# Mutating a nanobody against nucleoside 2-deoxyribosyltransferase

An isoleucine juts from a helix of the target, nucleoside 2-deoxyribosyltransferase. The starting nanobody gathers around it, while its CDR3 loop reaches across to a neighbouring strand.

Target sequence: MKKIYISGKITNNANYKADFEAAELALKIAGFQPVNPAEEHLPDGATWADYMRHDIKLLCDCDAIYMLNGWRESAGAKIEHKLARDLGIEIIYEIKKPVYNTEYRHAQYMKNREEINRKARARYRAKCGIKAIKEAE

Starting nanobody: QVQLQESGGGLVQSGGSLRLSCAASRNISNLNGMGWYRQAPGNQRELVASIDSNDTLMYVDSVKGRFTISRDIAENTVYLQMNSLNPEDTAVYYCKGYLLRSSGLYSYWGKGTQVTVSS

That isoleucine is target I29. Numbering is sequential along each chain and follows no antibody scheme. Every structure and effect described here is computed, not measured. Each mutant is made from the parent, meaning the best binder so far.

## N to S at position 32, D to K at position 52, Y to L at position 106

Q: Binder N32, D52 and Y106 rest against target A30, G31 and I95, respectively. Does replacing them together sacrifice binding strength?

A: Yes, much of the predicted strength is sacrificed, and the parent stays. The mutant cannot be placed reliably on the target. Charge reversal or lost packing may contribute, but no single mutation can be blamed.

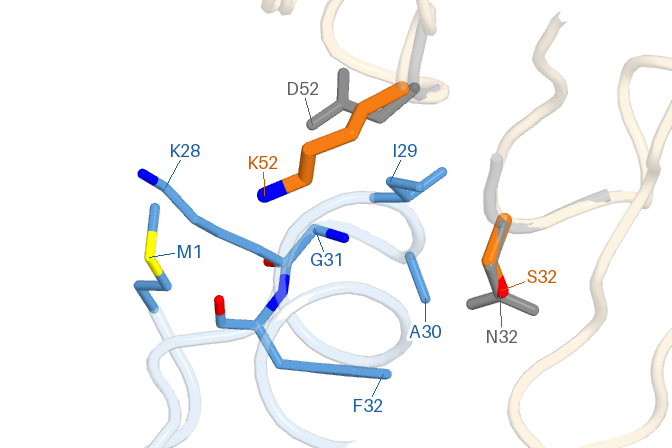
N to S at position 32 and D to K at position 52, overlaid on the parent's pose near target A30 and G31, with old side chains gray, new ones orange and target residues blue. Dashes in these pictures mark polar contacts in a single prediction; the description keeps to bonds found in a majority of the models.

## N to I at position 30

Q: Binder N30, in CDR1, has no lasting contact with the target. Does isoleucine help or hurt?

A: Neither, by prediction, so the parent is retained. The binder settles a little differently, but its new hydrophobic side chain finds no partner either.

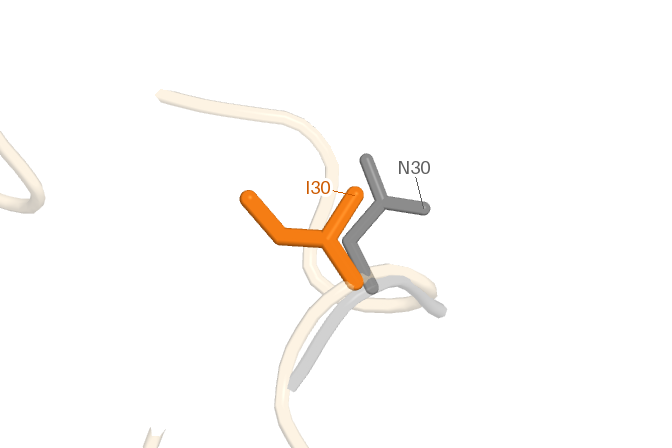
N to I at position 30, with the parent overlaid on the new pose and no target residue nearby.

## L to I at position 57

Q: Binder L57, in CDR2, does not engage the target. Would you expect isoleucine to destabilise the complex?

A: No, stability likely stays the same, and so does the parent. Isoleucine also stays clear of the target, so moving a side-chain branch probably matters little.

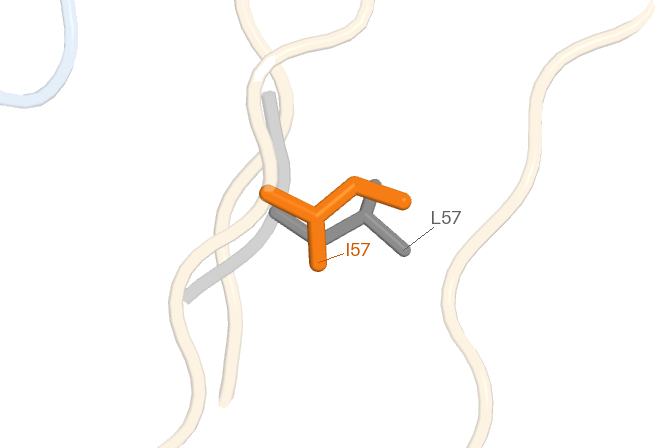
L to I at position 57, with no target residue close enough to show.

## S to W at position 107

Q: Binder S107, in CDR3, grazes target I95 and K97. True or false: with tryptophan here, the mutant no longer binds as well as the parent.

A: True, it is predicted to bind far less well and is dropped. No dependable binding arrangement emerges, perhaps because the bulky ring cannot fit where serine does.

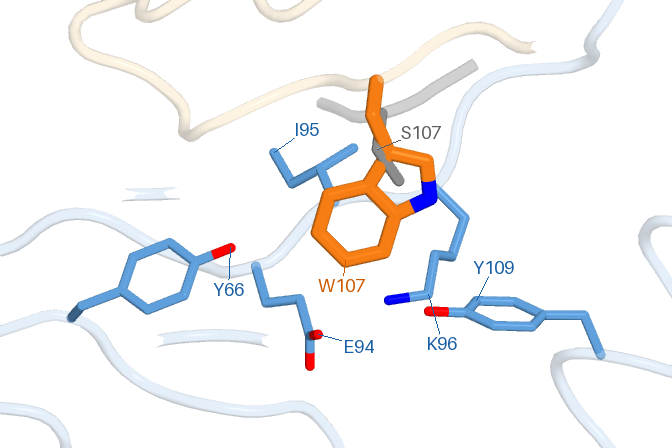
S to W at position 107, near target Y66, E94, I95 and K96.

## Y to R at position 98

Q: Binder Y98, in CDR3, lies against A26 and I29 of the target helix. Does arginine sacrifice binding strength?

A: Yes, predicted strength falls, and the parent stays. The binder adopts a different pose, in which R98 touches target I29 and hydrogen-bonds to its backbone but loses A26. A broad ring probably covers this nonpolar patch better than a flexible, charged chain.

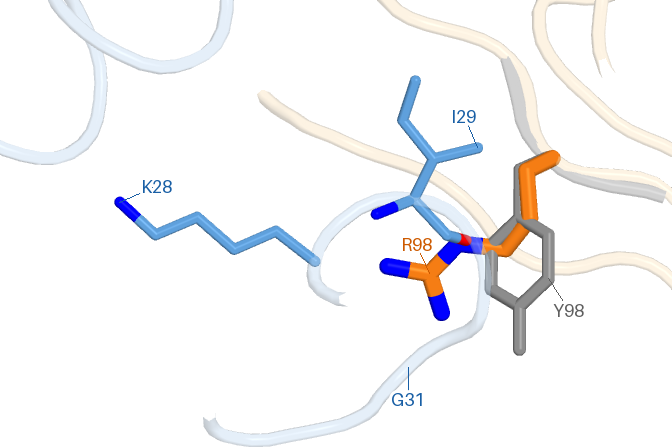
Y to R at position 98, near target K28, I29 and G31, with the parent overlaid on the new pose.

## S to G at position 103

Q: Binder S103, in CDR3, just brushes Y93 on the target strand. Does glycine help or hurt?

A: It helps predicted binding, and this mutant becomes the parent. G103 forms a backbone-to-backbone hydrogen bond with target Y93. Glycine's flexibility plausibly lets the loop line up with the strand.

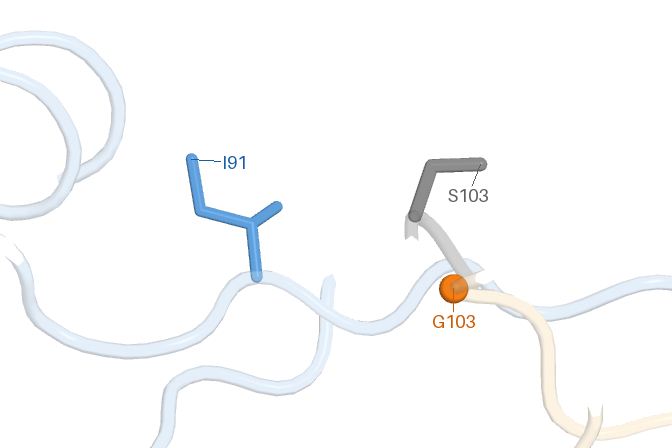
S to G at position 103, near target I91.

## S to N at position 50, L to I at position 100, S to D at position 107

Q: Binder S50 meets target I29, binder L100 meets target I92, and binder S107 skims target I95. Would you expect these mutations to destabilise the complex?

A: Yes, it is likely destabilised severely, and the parent stays. The mutant's placement is uncertain. Larger polar groups beside the target's isoleucines, or altered branching at position 100, could be responsible, but their effects cannot be separated.

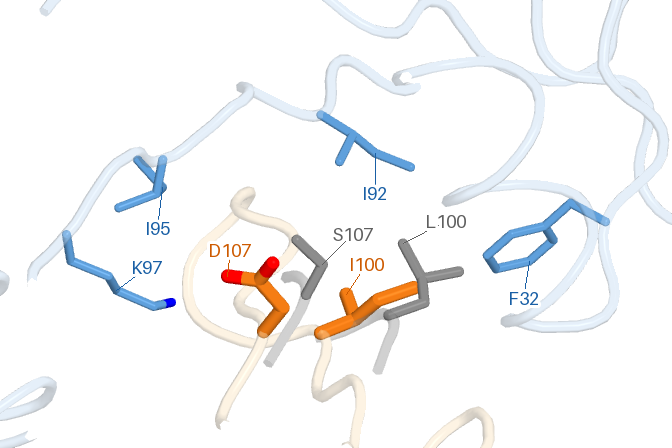
L to I at position 100 and S to D at position 107, near target F32, I92, I95 and K97.

## D to G at position 55

Q: Binder D55, in CDR2, makes no consistent target contact. True or false: with glycine here, the mutant binds less well than the parent.

A: False; it is predicted to bind about as well, and the parent is unchanged. The binder moves somewhat, but glycine makes no contact either, so the acid seems dispensable.

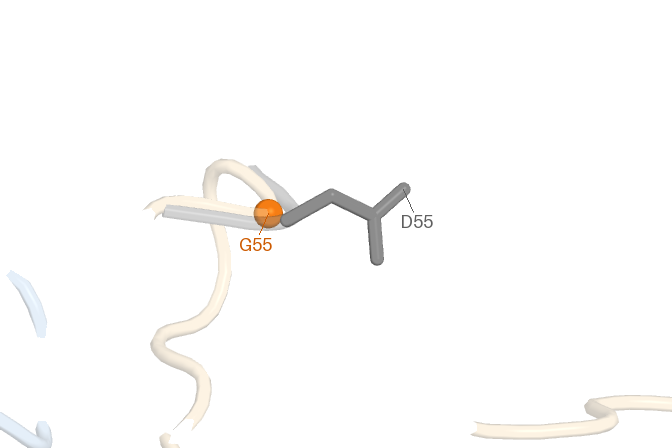
D to G at position 55, with the parent overlaid on the new pose and no target residue in range.

## D to G at position 55, T to K at position 56, G to I at position 104

Q: Binder D55 and T56 have no regular target partner, while G104 lightly touches target I92, Y93 and I95. Does this combination sacrifice binding strength?

A: No, predicted strength improves, and all three mutations carry forward. Binder I104 nestles against target I95, K56 grazes target M1, and L100 regains contact with target F32. G55 remains unengaged. Added hydrophobic packing is a plausible cause, although only the glycine has been tried alone, to little effect.

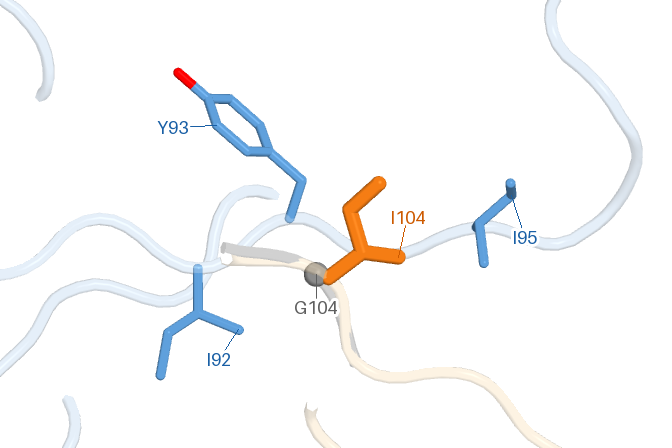
G to I at position 104, beside target I92, Y93 and I95.

## N to G at position 54

Q: Binder N54, in CDR2, sits off the interface. Does glycine help or hurt?

A: Neither, in the prediction, and the parent stays. Despite some movement of the binder, G54 also finds no partner, suggesting that this side chain contributes little.

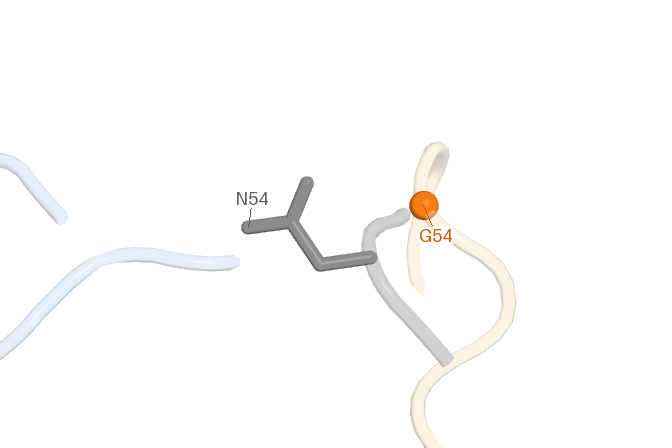
N to G at position 54, with no target residue near enough to draw.

## M to V at position 34

Q: Binder M34, in CDR1, makes only glancing contact with target I29. Would you expect valine to destabilise the complex?

A: No, the complex is likely stabilised, and this mutant becomes the parent. V34 touches target I29 just as faintly, so the contacts do not explain the gain.

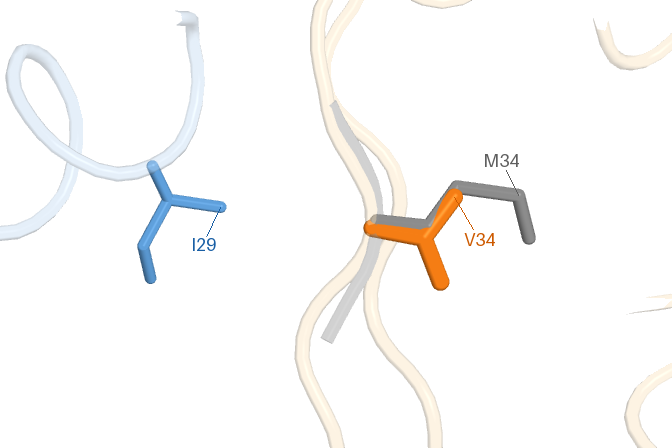
M to V at position 34, near target I29, with the parent overlaid on the new pose.

## Y to S at position 98

Q: Binder Y98 still covers target A26 and I29. True or false: with serine here, the mutant no longer binds as well as the parent.

A: True, modelled binding is far weaker, and tyrosine is kept. The mutant has no convincing fit on the target. Serine is probably too small and polar to replace the ring against the helix.

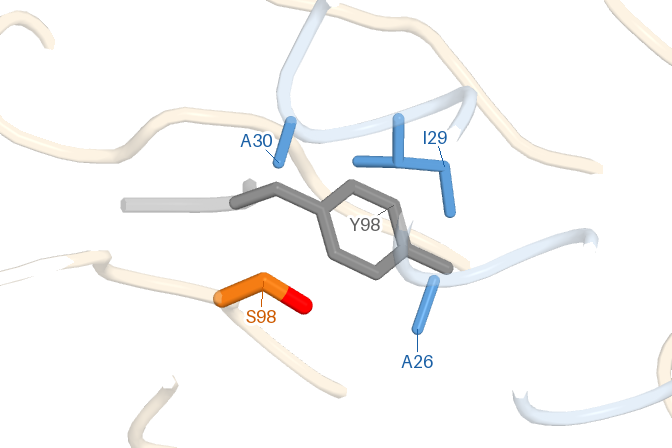
Y to S at position 98, facing target A26, I29 and A30.

## S to T at position 50

Q: Binder S50, in CDR2, sits against target I29. Does threonine sacrifice binding strength?

A: Yes, predicted strength drops sharply, and serine stays. T50 still meets target I29, but the binder moves. It gains contacts from D52 to target I29 and from L105 to target A26, plus a hydrogen bond from S53 to the backbone of target A30. However, binder L47 and M58 lose target I29, and M58 also loses target K28. The extra methyl group seems to crowd a snug site.

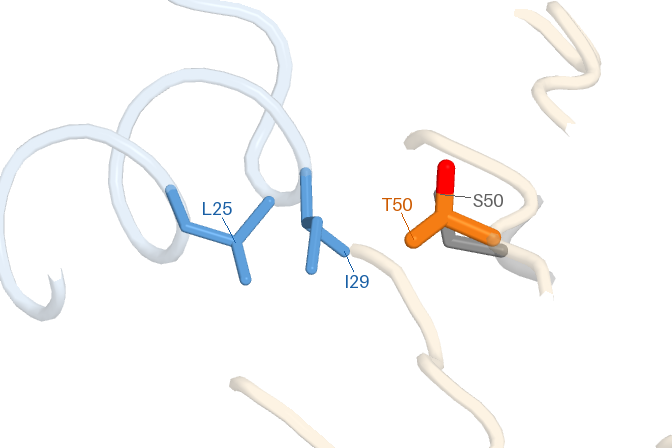
S to T at position 50, near target L25 and I29, with the parent overlaid on the new pose.

## M to D at position 58

Q: Binder M58, in CDR2, lies along target K28 and I29. Does aspartate help or hurt?

A: It hurts predicted binding and is not kept. The binder repositions, and D58 holds no contact, even with the positively charged target K28. This spot probably favors nonpolar packing over a short, charged side chain.

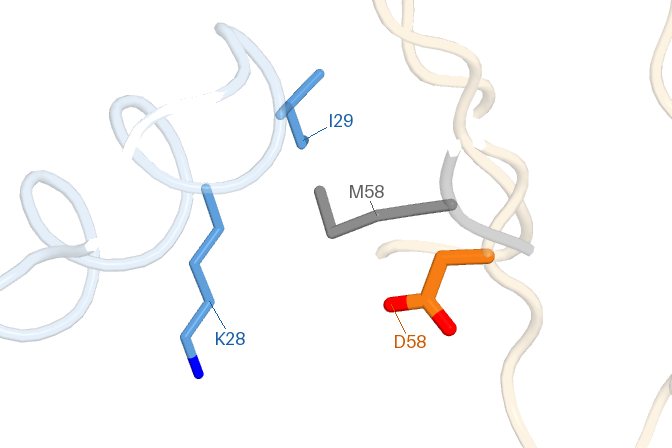
M to D at position 58, beside target K28 and I29.

## N to D at position 54, M to I at position 58, I to V at position 104

Q: Binder N54 is unengaged, M58 touches target K28 and I29, and I104 touches target I95. Would you expect these mutations to destabilise the complex?

A: No, stability likely stays about the same, and the parent is retained. Binder I58 keeps only target K28, V104 keeps target I95, and D54 remains free, while K56 settles against target M1. Staying hydrophobic at positions 58 and 104 may preserve enough packing, though individual effects could cancel.

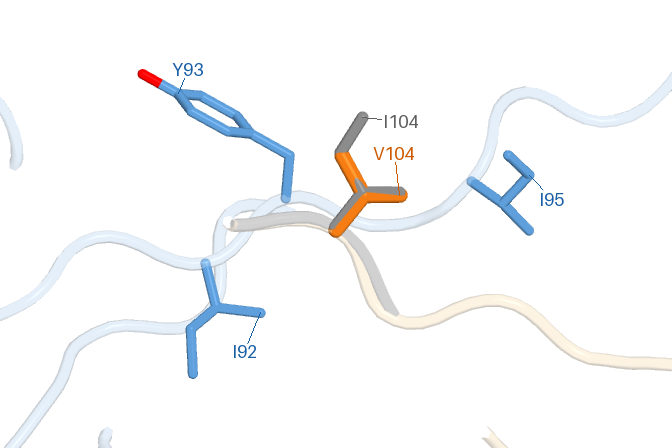
I to V at position 104, beside target I92, Y93 and I95.

## G to S at position 35

Q: Binder G35, in CDR1, only just reaches target I29. True or false: with serine here, the mutant binds less well than the parent.

A: True, it is expected to bind less well, so glycine stays. S35 presses more fully against target I29, but may take up room that the isoleucine needs.

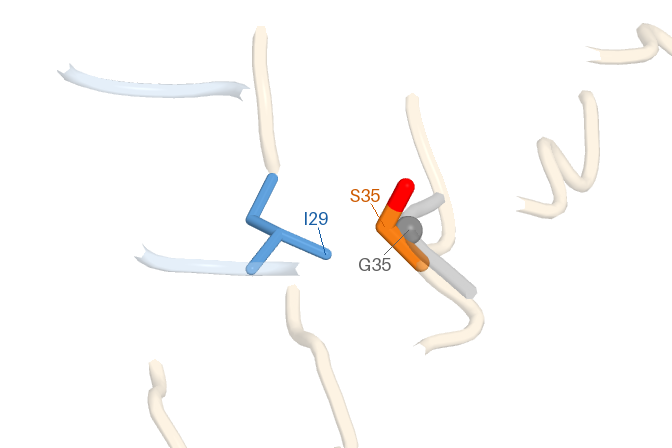
G to S at position 35, next to target I29.

## N to D at position 32, Y to F at position 98, Y to K at position 106

Q: Binder N32 touches target A30, Y98 covers target A26 and I29, and Y106 leans on target I95. Does this combination sacrifice binding strength?

A: Yes, the predicted loss is large, and the parent stays. No reliable bound structure emerges. New charges beside nonpolar residues may be costly, and the effect of phenylalanine alone remains unknown.

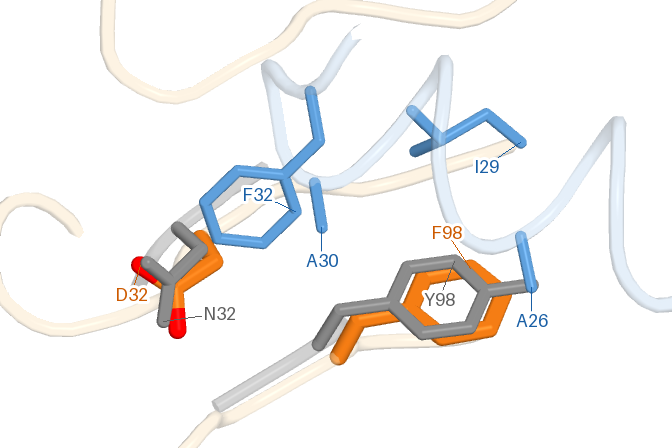
Y to F at position 98 and N to D at position 32, near target A26, I29, A30 and F32.

## N to D at position 32

Q: Binder N32, in CDR1, rests on target A30 at the end of the helix. Does aspartate alone help or hurt?

A: It hurts predicted binding greatly, and asparagine stays. D32 still touches target A30, but the binder is displaced. A negative charge may sit poorly near the backbone carbonyls at a helix end. This mutation could be enough to explain the previous mutant's loss, though it does not clear the other two.

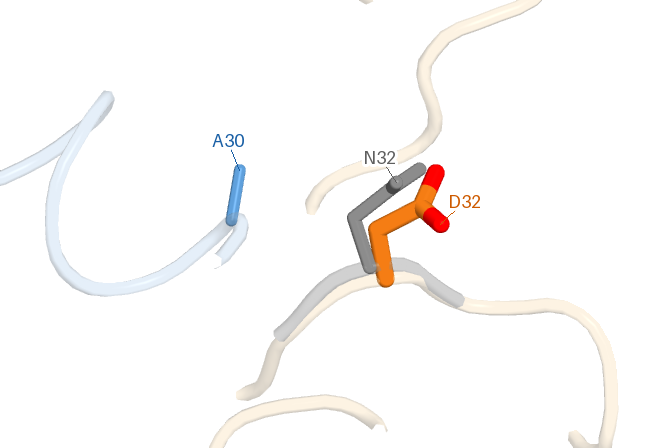
N to D at position 32, beside target A30, with the parent overlaid on the new pose.

## The final design

The best design carries M to V at position 34, D to G at position 55, T to K at position 56, S to G at position 103 and G to I at position 104. It is predicted to bind far better than the starting nanobody, with a confidently modelled interface.

Final sequence: QVQLQESGGGLVQSGGSLRLSCAASRNISNLNGVGWYRQAPGNQRELVASIDSNGKLMYVDSVKGRFTISRDIAENTVYLQMNSLNPEDTAVYYCKGYLLRSGILYSYWGKGTQVTVSS

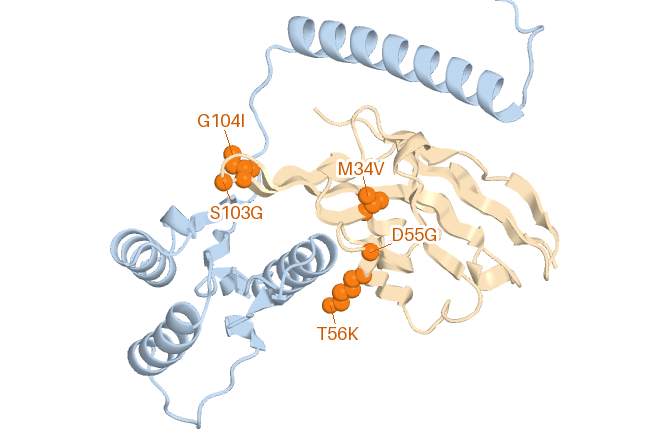
The whole final complex, with the target pale blue, the binder pale orange and side chains that differ from the start as orange spheres.

## What this target wants from a binder

At the target helix, the predictions favor a nonpolar cradle for I29, built from binder L47, an aromatic Y98 and a hydrophobic residue at position 58. They also favor keeping binder G35 and S50 small, and a neutral N32 beside target A30. Valine is preferred at binder position 34, for reasons the contacts leave open.

Along the target strand, they favor glycine at binder position 103, which joins L105 in backbone hydrogen bonding to target Y93. Hydrophobic packing surrounds this pairing: binder L100 meets target F32 and I92, L105 meets target Y66, and I104 and Y106 meet target I95.

The predictions argue against aspartate at binder positions 32 and 58, extra bulk at 35, 50 and 107, and serine or arginine at 98. The single mutations tried at 30, 54, 55 and 57, away from the interface, make little difference.